# Fitting a nanobody to an acidic helix and its neighbouring strand

How does a binder grip a surface that mixes charge with grease? The target is a cation efflux protein cytoplasmic domain-containing protein from Kutzneria sp. CA-103260. At this site, a helix sets acidic E42, E43, D47 and D53 around hydrophobic V49 and F50, beside a strand running from V62 to H67. Burying an acid costs it water, so a binder must offer something in return.

Target: MLEALQASQGLISSEVRGVSVQIEADRVVLHFALWRLTGEVEEDISDMVFELDALRGGHTAVETVIHVGPTDDSWPGRGGRLIYLAKDPAPGW

Starting nanobody: QVQLQESGGGTVQPGGSLKLSCSAAPEGTLRIVTAGWFRQAPGQEREFVAGIRWRSGSTYYADSVKGRFTISRDNAMNAVYLQMNSVKAEDTAVYYCAADLRDLRPPVIRSKIYWGQGTQVTVSS

Structure prediction before any mutation:
Amino acid sequence: MLEALQASQGLISSEVRGVSVQIEADRVVLHFALWRLTGEVEEDISDMVFELDALRGGHTAVETVIHVGPTDDSWPGRGGRLIYLAKDPAPGW
Amino acid sequence: QVQLQESGGGTVQPGGSLKLSCSAAPEGTLRIVTAGWFRQAPGQEREFVAGIRWRSGSTYYADSVKGRFTISRDNAMNAVYLQMNSVKAEDTAVYYCAADLRDLRPPVIRSKIYWGQGTQVTVSS
């Protein structure tokens, strides 16, 4: 978890509202809450997940869930361990 | 279930060239976000080789293969290629194709990385 966050720090864009992790026996689920979904942020997230999966040697499946919306009760990632939370809205939003 | 199919593996002499191909046939609402190649030599961990962002076409490479390998894609065929030039003995490995396939159905977007079964590349004189 910490290694994954550190390896991907430069890839988190201003579109990301929050990131949480849910660790299960056979998989790790990364939850993202975004201000908006763009092709660039989608590809940035995918690059980060590829690096995480490669570093773990493929022994633990890594899955991604993207939610466009707030980090409130409607966010599927609210039950995971919060590892990033934006304090201010992205510029112009 | 999505299946990735690698091809093009084989034996090649040091300094030679080989081209690997991967067919990623997404089903339904799935689409490719990124794709890439990884490799694993006996007794070693799987390592990243090359990646390509599907929408932008941007490519990126492990330092050990920069200048020698080229990743490319055919958007219409959902195919990913790895052109291997100036190969070295250390390039001997099983090469795996991987793709991040994203399901864009609301209200949430889910993705999972899918892997091929691998193709052997052997560099020997």

None of these binders has been made or assayed; all structures and outcomes are computed. Numbering is sequential along each chain, with no antibody scheme. Substitutions are always in the nanobody, and each variant is compared with its parent, the best design up to then.

## V33Y, T34M and Y60R

How does binding shift, if at all, with V33Y and T34M in CDR1 and Y60R in CDR2?

Predicted binding shifts downward, and no reliable complex emerges. In the parent, V33 lies against target E42, E43 and S46, T34 hydrogen-bonds to target S46 and touches F50, and Y60 hydrogen-bonds to target D47. Larger CDR1 side chains may crowd the helix, and methionine lacks threonine's hydroxyl, but no single substitution can be blamed. The parent stays.

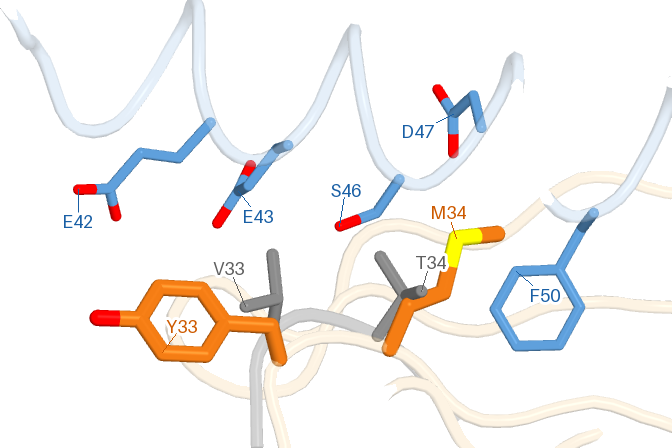
T34M and V33Y near target E42, E43, S46, D47 and F50, with old side chains gray, new ones orange and target residues blue. Dashes in these pictures mark polar contacts in a single prediction; the text counts only contacts that most of the models share.

## A35I, S56D and R110L

How do A35I, S56D and R110L affect the thermodynamic favourability of binding?

It is predicted to fall sharply, leaving the binder's position uncertain. The parent's A35 (CDR1) grazes target F50, S56 (CDR2) hydrogen-bonds to target E43, and R110 (CDR3) rests on target V65. An aspartate facing E43 could be repelled, though this variant cannot isolate that effect. All three are dropped.

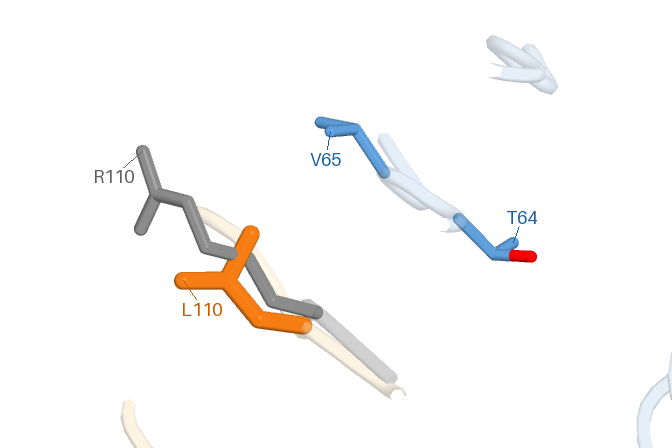
R110L beside target T64 and V65.

## S111G

What's the call on S111G in CDR3: keep, cut or indifferent?

Keep; modelled binding improves, and this becomes the parent. Glycine preserves serine's backbone-to-backbone hydrogen bond with target T64, and binder V108 gains contact with target H67. Removing the side chain may let the loop settle more comfortably along the strand.

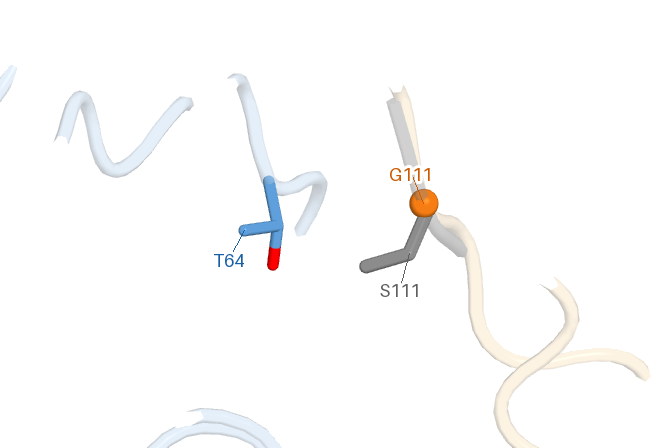
S111G beside target T64.

## I113R

Is there any binding penalty from I113R in CDR3?

Yes, a large predicted one, with no dependable binding arrangement. I113 sits against target V49, F50 and D53. Arginine might in principle pair with D53, but it probably brings charge into a largely hydrophobic contact that isoleucine suits. I113 stays.

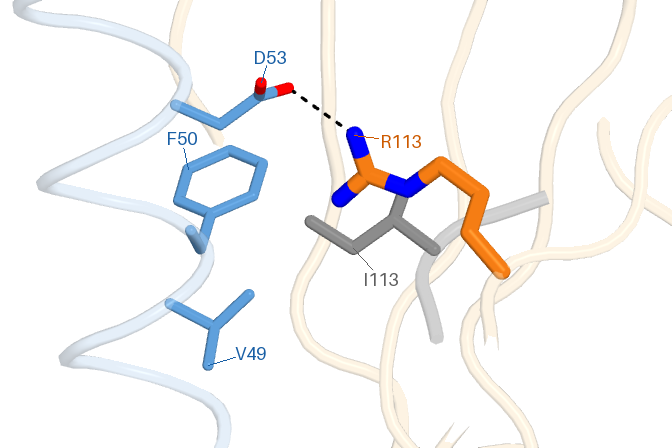
I113R near target V49, F50 and D53.

## Y60D

How is binding affected by Y60D in CDR2?

It isn't, really, in the prediction. In this parent Y60 only brushes target D47, and aspartate makes no lasting contact. The position seems to contribute little here, and tyrosine is retained.

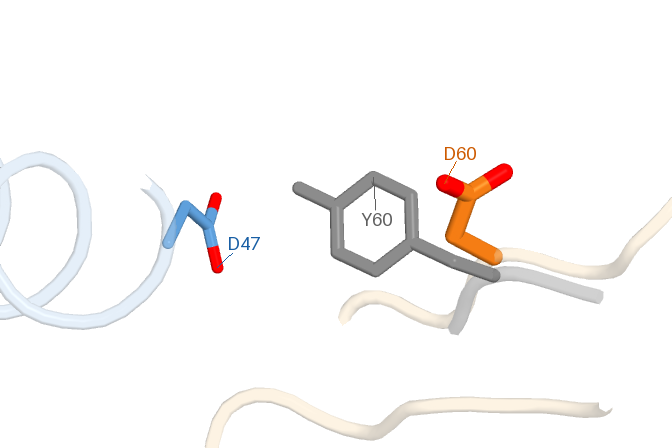
Y60D near target D47.

## D100Y

Would you expect D100Y in CDR3 to loosen the binder's hold?

No, the predicted hold tightens, and Y100 is carried forward. Aspartate hydrogen-bonds to target S46 and touches F50. Tyrosine gives up that bond but lies across target S46, V49, F50 and T64, hydrogen-bonding to T64. A ring spanning helix and strand plausibly suits this partly hydrophobic surface better than a charge does. The gain comes despite lost polar links elsewhere, including binder R31's salt bridge to target E42.

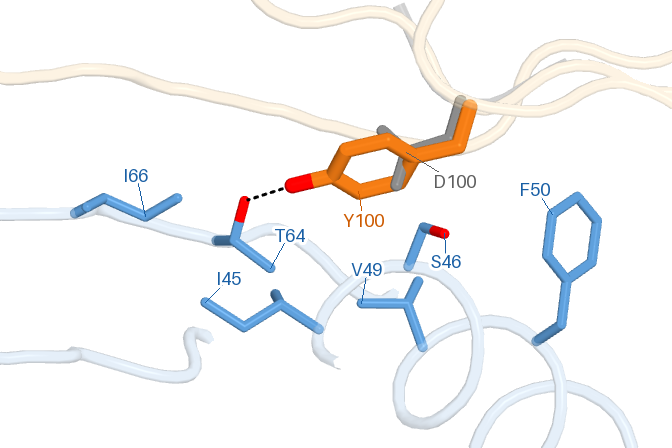
D100Y among target I45, S46, V49, F50, T64 and I66.

## Y100R

Which way does binding shift with Y100R?

It shifts steeply downward in the prediction, and no trustworthy complex is found. The tyrosine contacts spanning target S46, V49, F50 and T64 are given up. With both aspartate and arginine trailing tyrosine, this spot appears to prefer a neutral ring, despite the nearby acids. Y100 stays.

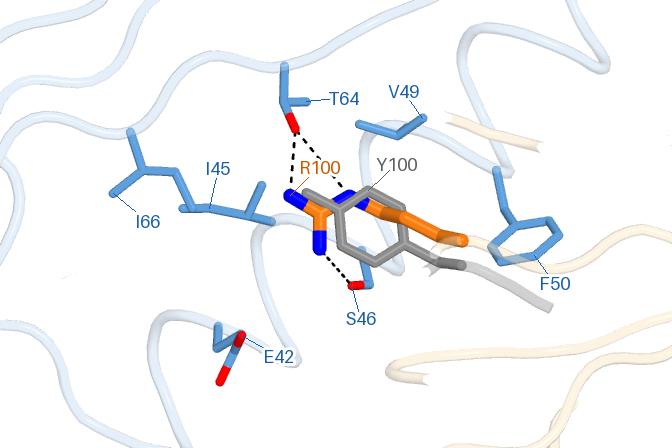
Y100R among target E42, I45, S46, V49, F50, T64 and I66.

## G111F

What does G111F do to the favourability of binding?

Computed favourability drops a long way, so glycine remains. Phenylalanine keeps the backbone pairing with target T64 and adds contact with target E42 and I66. However, glycine's other hydrogen bond to T64 disappears, as does binder R53's salt bridge to target E43. The ring may make room for itself by disturbing the surrounding fit.

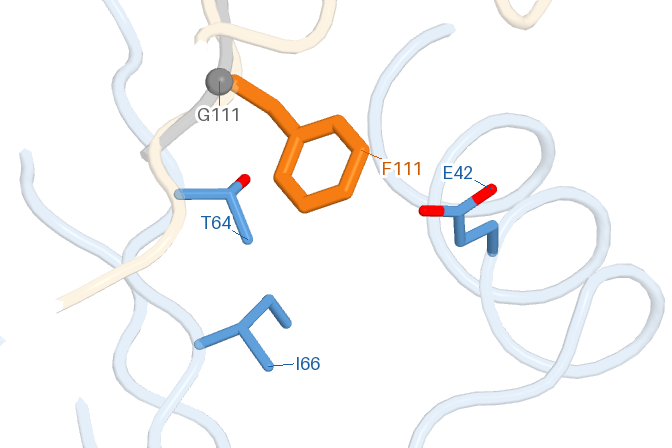
G111F near target E42, T64 and I66.

## G111I

Keep, cut or indifferent on G111I?

Cut; predicted binding is much worse, with no credible placement on the target. Glycine holds its backbone against target T64, and isoleucine's branching right beside the backbone probably obstructs that approach.

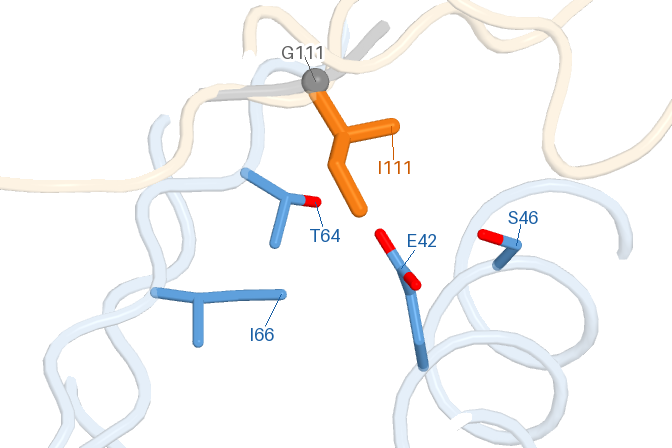
G111I near target E42, S46, T64 and I66.

## G111L

Does G111L carry a binding penalty?

Yes, a heavy one is predicted, and the binding geometry is again unresolved. Leucine branches farther out than isoleucine, yet it too is a poor replacement for the glycine bonded to target T64. Size is the likely issue, since glycine beats serine and all three bulky residues. G111 stays.

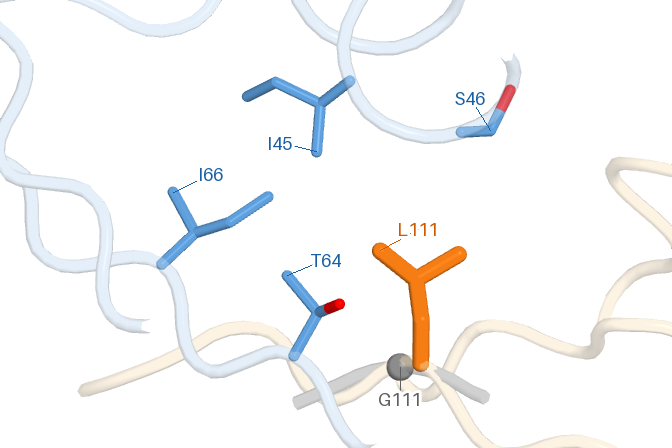
G111L near target I45, S46, T64 and I66.

## A35M

How does binding respond to A35M in CDR1?

Positively, by prediction, making this the new parent. Alanine has no consistent target contact here, and methionine only skims target F50. Elsewhere, binder T34 gains contact with F50, and framework E45 meets target G57 and hydrogen-bonds to H59, while some contacts with target E43 and S46 fade. Methionine's own contact hardly explains the gain, which may be an indirect effect on how the nanobody sits.

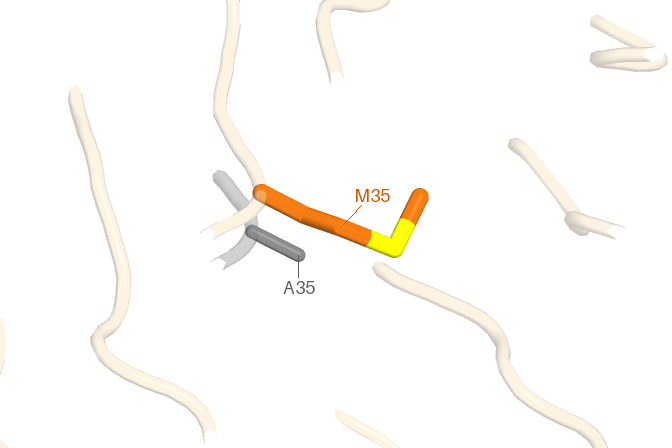
A35M, with no target residue near enough to be drawn.

## M35I

Would M35I be expected to loosen the hold?

No, the modelled hold is about the same, and methionine is retained. Isoleucine likewise just grazes target F50, while binder V33 regains contact with target E43. Either hydrophobic side chain seems to serve. This hints that A35I was not the main trouble alongside S56D and R110L, although that parent differed.

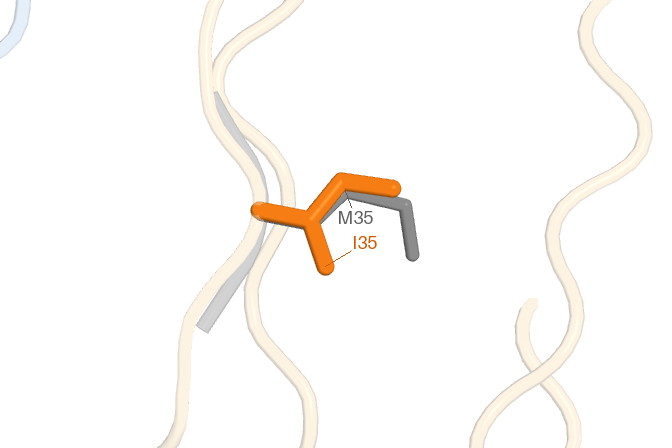
M35I, with no target residue near enough to be drawn.

## R53H, V108E and R110Y

How does binding shift with R53H in CDR2 plus V108E and R110Y in CDR3?

Predicted binding shifts upward, and all three pass into the parent. Histidine keeps arginine's contact with target E43 and trades a salt bridge to target D47 for a hydrogen bond. Glutamate keeps valine's contact with target V65, reaches target P76 and hydrogen-bonds to H67. Tyrosine rests on V65, as arginine did. Binder Y60 also hydrogen-bonds to D47, while R55 loses a backbone bond to E43. The longer, polar reach at 108 is a plausible contributor, but the credit belongs to the set.

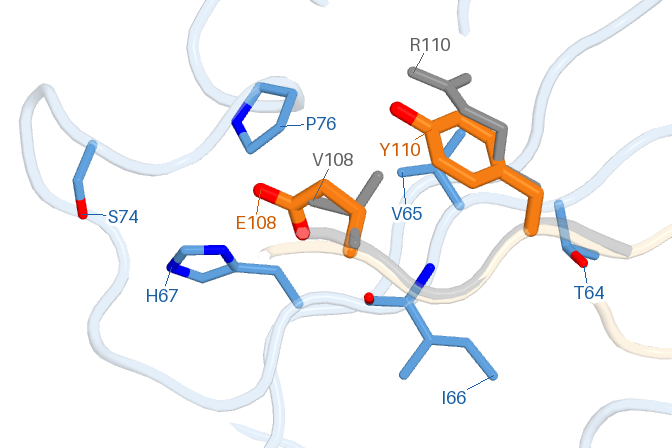
V108E and R110Y near target T64, V65, I66, H67, S74 and P76.

## T34S

Is the favourability of binding altered by T34S in CDR1?

It is essentially unaffected in the prediction. Serine keeps threonine's hydrogen bond to target S46 and its contact with F50, though framework F48 loses touch with F50. The shared hydroxyl seems to matter more than threonine's methyl. T34 stays.

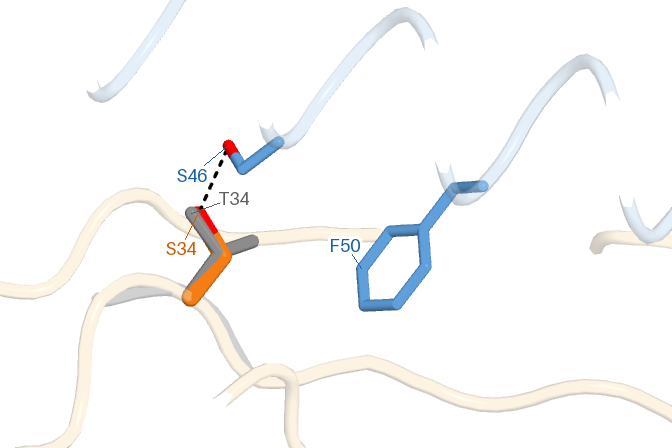
T34S beside target S46 and F50.

## Y100F, R102Q and I109L

What's the call on Y100F, R102Q and I109L, all in CDR3?

Indifferent; predicted binding is roughly flat, and the parent stays. Phenylalanine still covers target S46, V49 and T64, without tyrosine's hydrogen bond. Glutamine loses arginine's salt bridge to target E42, but binder R31 forms one. Leucine preserves both the backbone pairing and the contact with target I66. The ring at 100 may matter more than its hydroxyl, though compensation could hide individual costs.

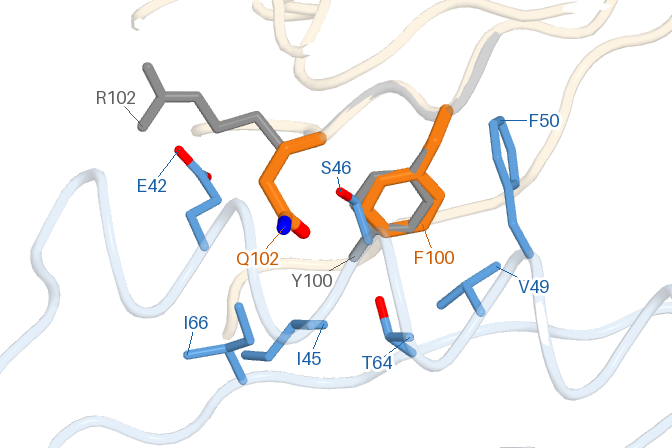
Y100F and R102Q among target E42, I45, S46, V49, F50, T64 and I66.

## S56R, E108Y and Y110N

Is there a penalty from S56R in CDR2 with E108Y and Y110N in CDR3?

Yes, binding is predicted to weaken, and none is adopted. Arginine replaces serine's hydrogen bonds to target E43 with a salt bridge. Tyrosine at 108 loses glutamate's contacts with target V65, H67 and P76, and asparagine only brushes target T64 and V65. Reduced cover of the strand plausibly outweighs the new charge pair, though the effects are not separated.

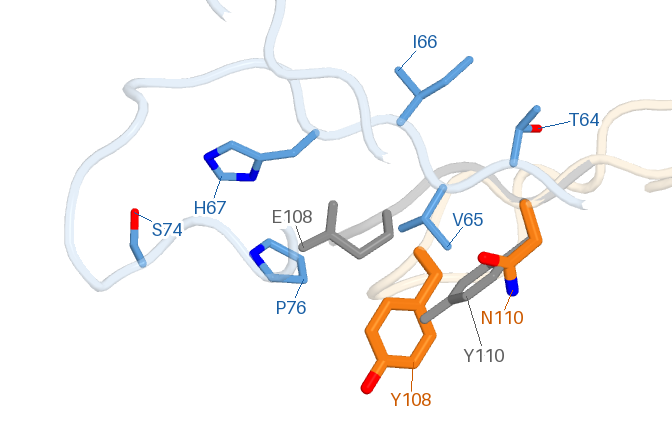
E108Y and Y110N near target T64, V65, I66, H67, S74 and P76.

## The resulting design

The best design carries A35M, R53H, D100Y, V108E, R110Y and S111G. It is predicted to bind far better than the starting nanobody, with a confidently modelled interface.

Final nanobody: QVQLQESGGGTVQPGGSLKLSCSAAPEGTLRIVTMGWFRQAPGQEREFVAGIHWRSGSTYYADSVKGRFTISRDNAMNAVYLQMNSVKAEDTAVYYCAAYLRDLRPPEIYGKIYWGQGTQVTVSS

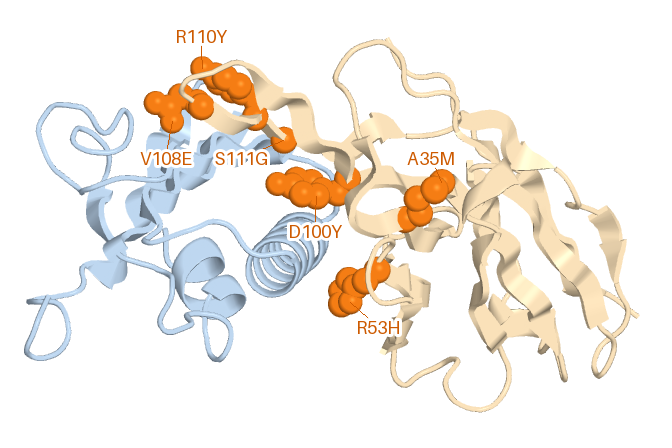
The whole final complex, with the target pale blue, the binder pale orange and side chains that differ from the start as orange spheres.

## What does this target want from a binder?

The predictions favour a CDR3 that pairs with the target strand, through the backbones of binder 109 and 111 at target I66 and T64, with glycine at 111. They favour an aromatic ring at binder 100, between helix and strand, and hydrophobic I113 against target V49 and F50. Methionine or isoleucine serves at binder 35, probably indirectly.

Around this core, the favoured design offers polar partners: a small hydroxyl residue at binder 34 for target S46, and H53, R55, S56 and R102 for target D47, E43 and E42. Binder E108 reaches target H67 while Y110 covers V65, although H53, E108 and Y110 are supported only as a group.

The predictions disfavour bulk at binder 111, charge at 100 and arginine at 113. Acidic as the site is, they give no general reward for adding positive charge.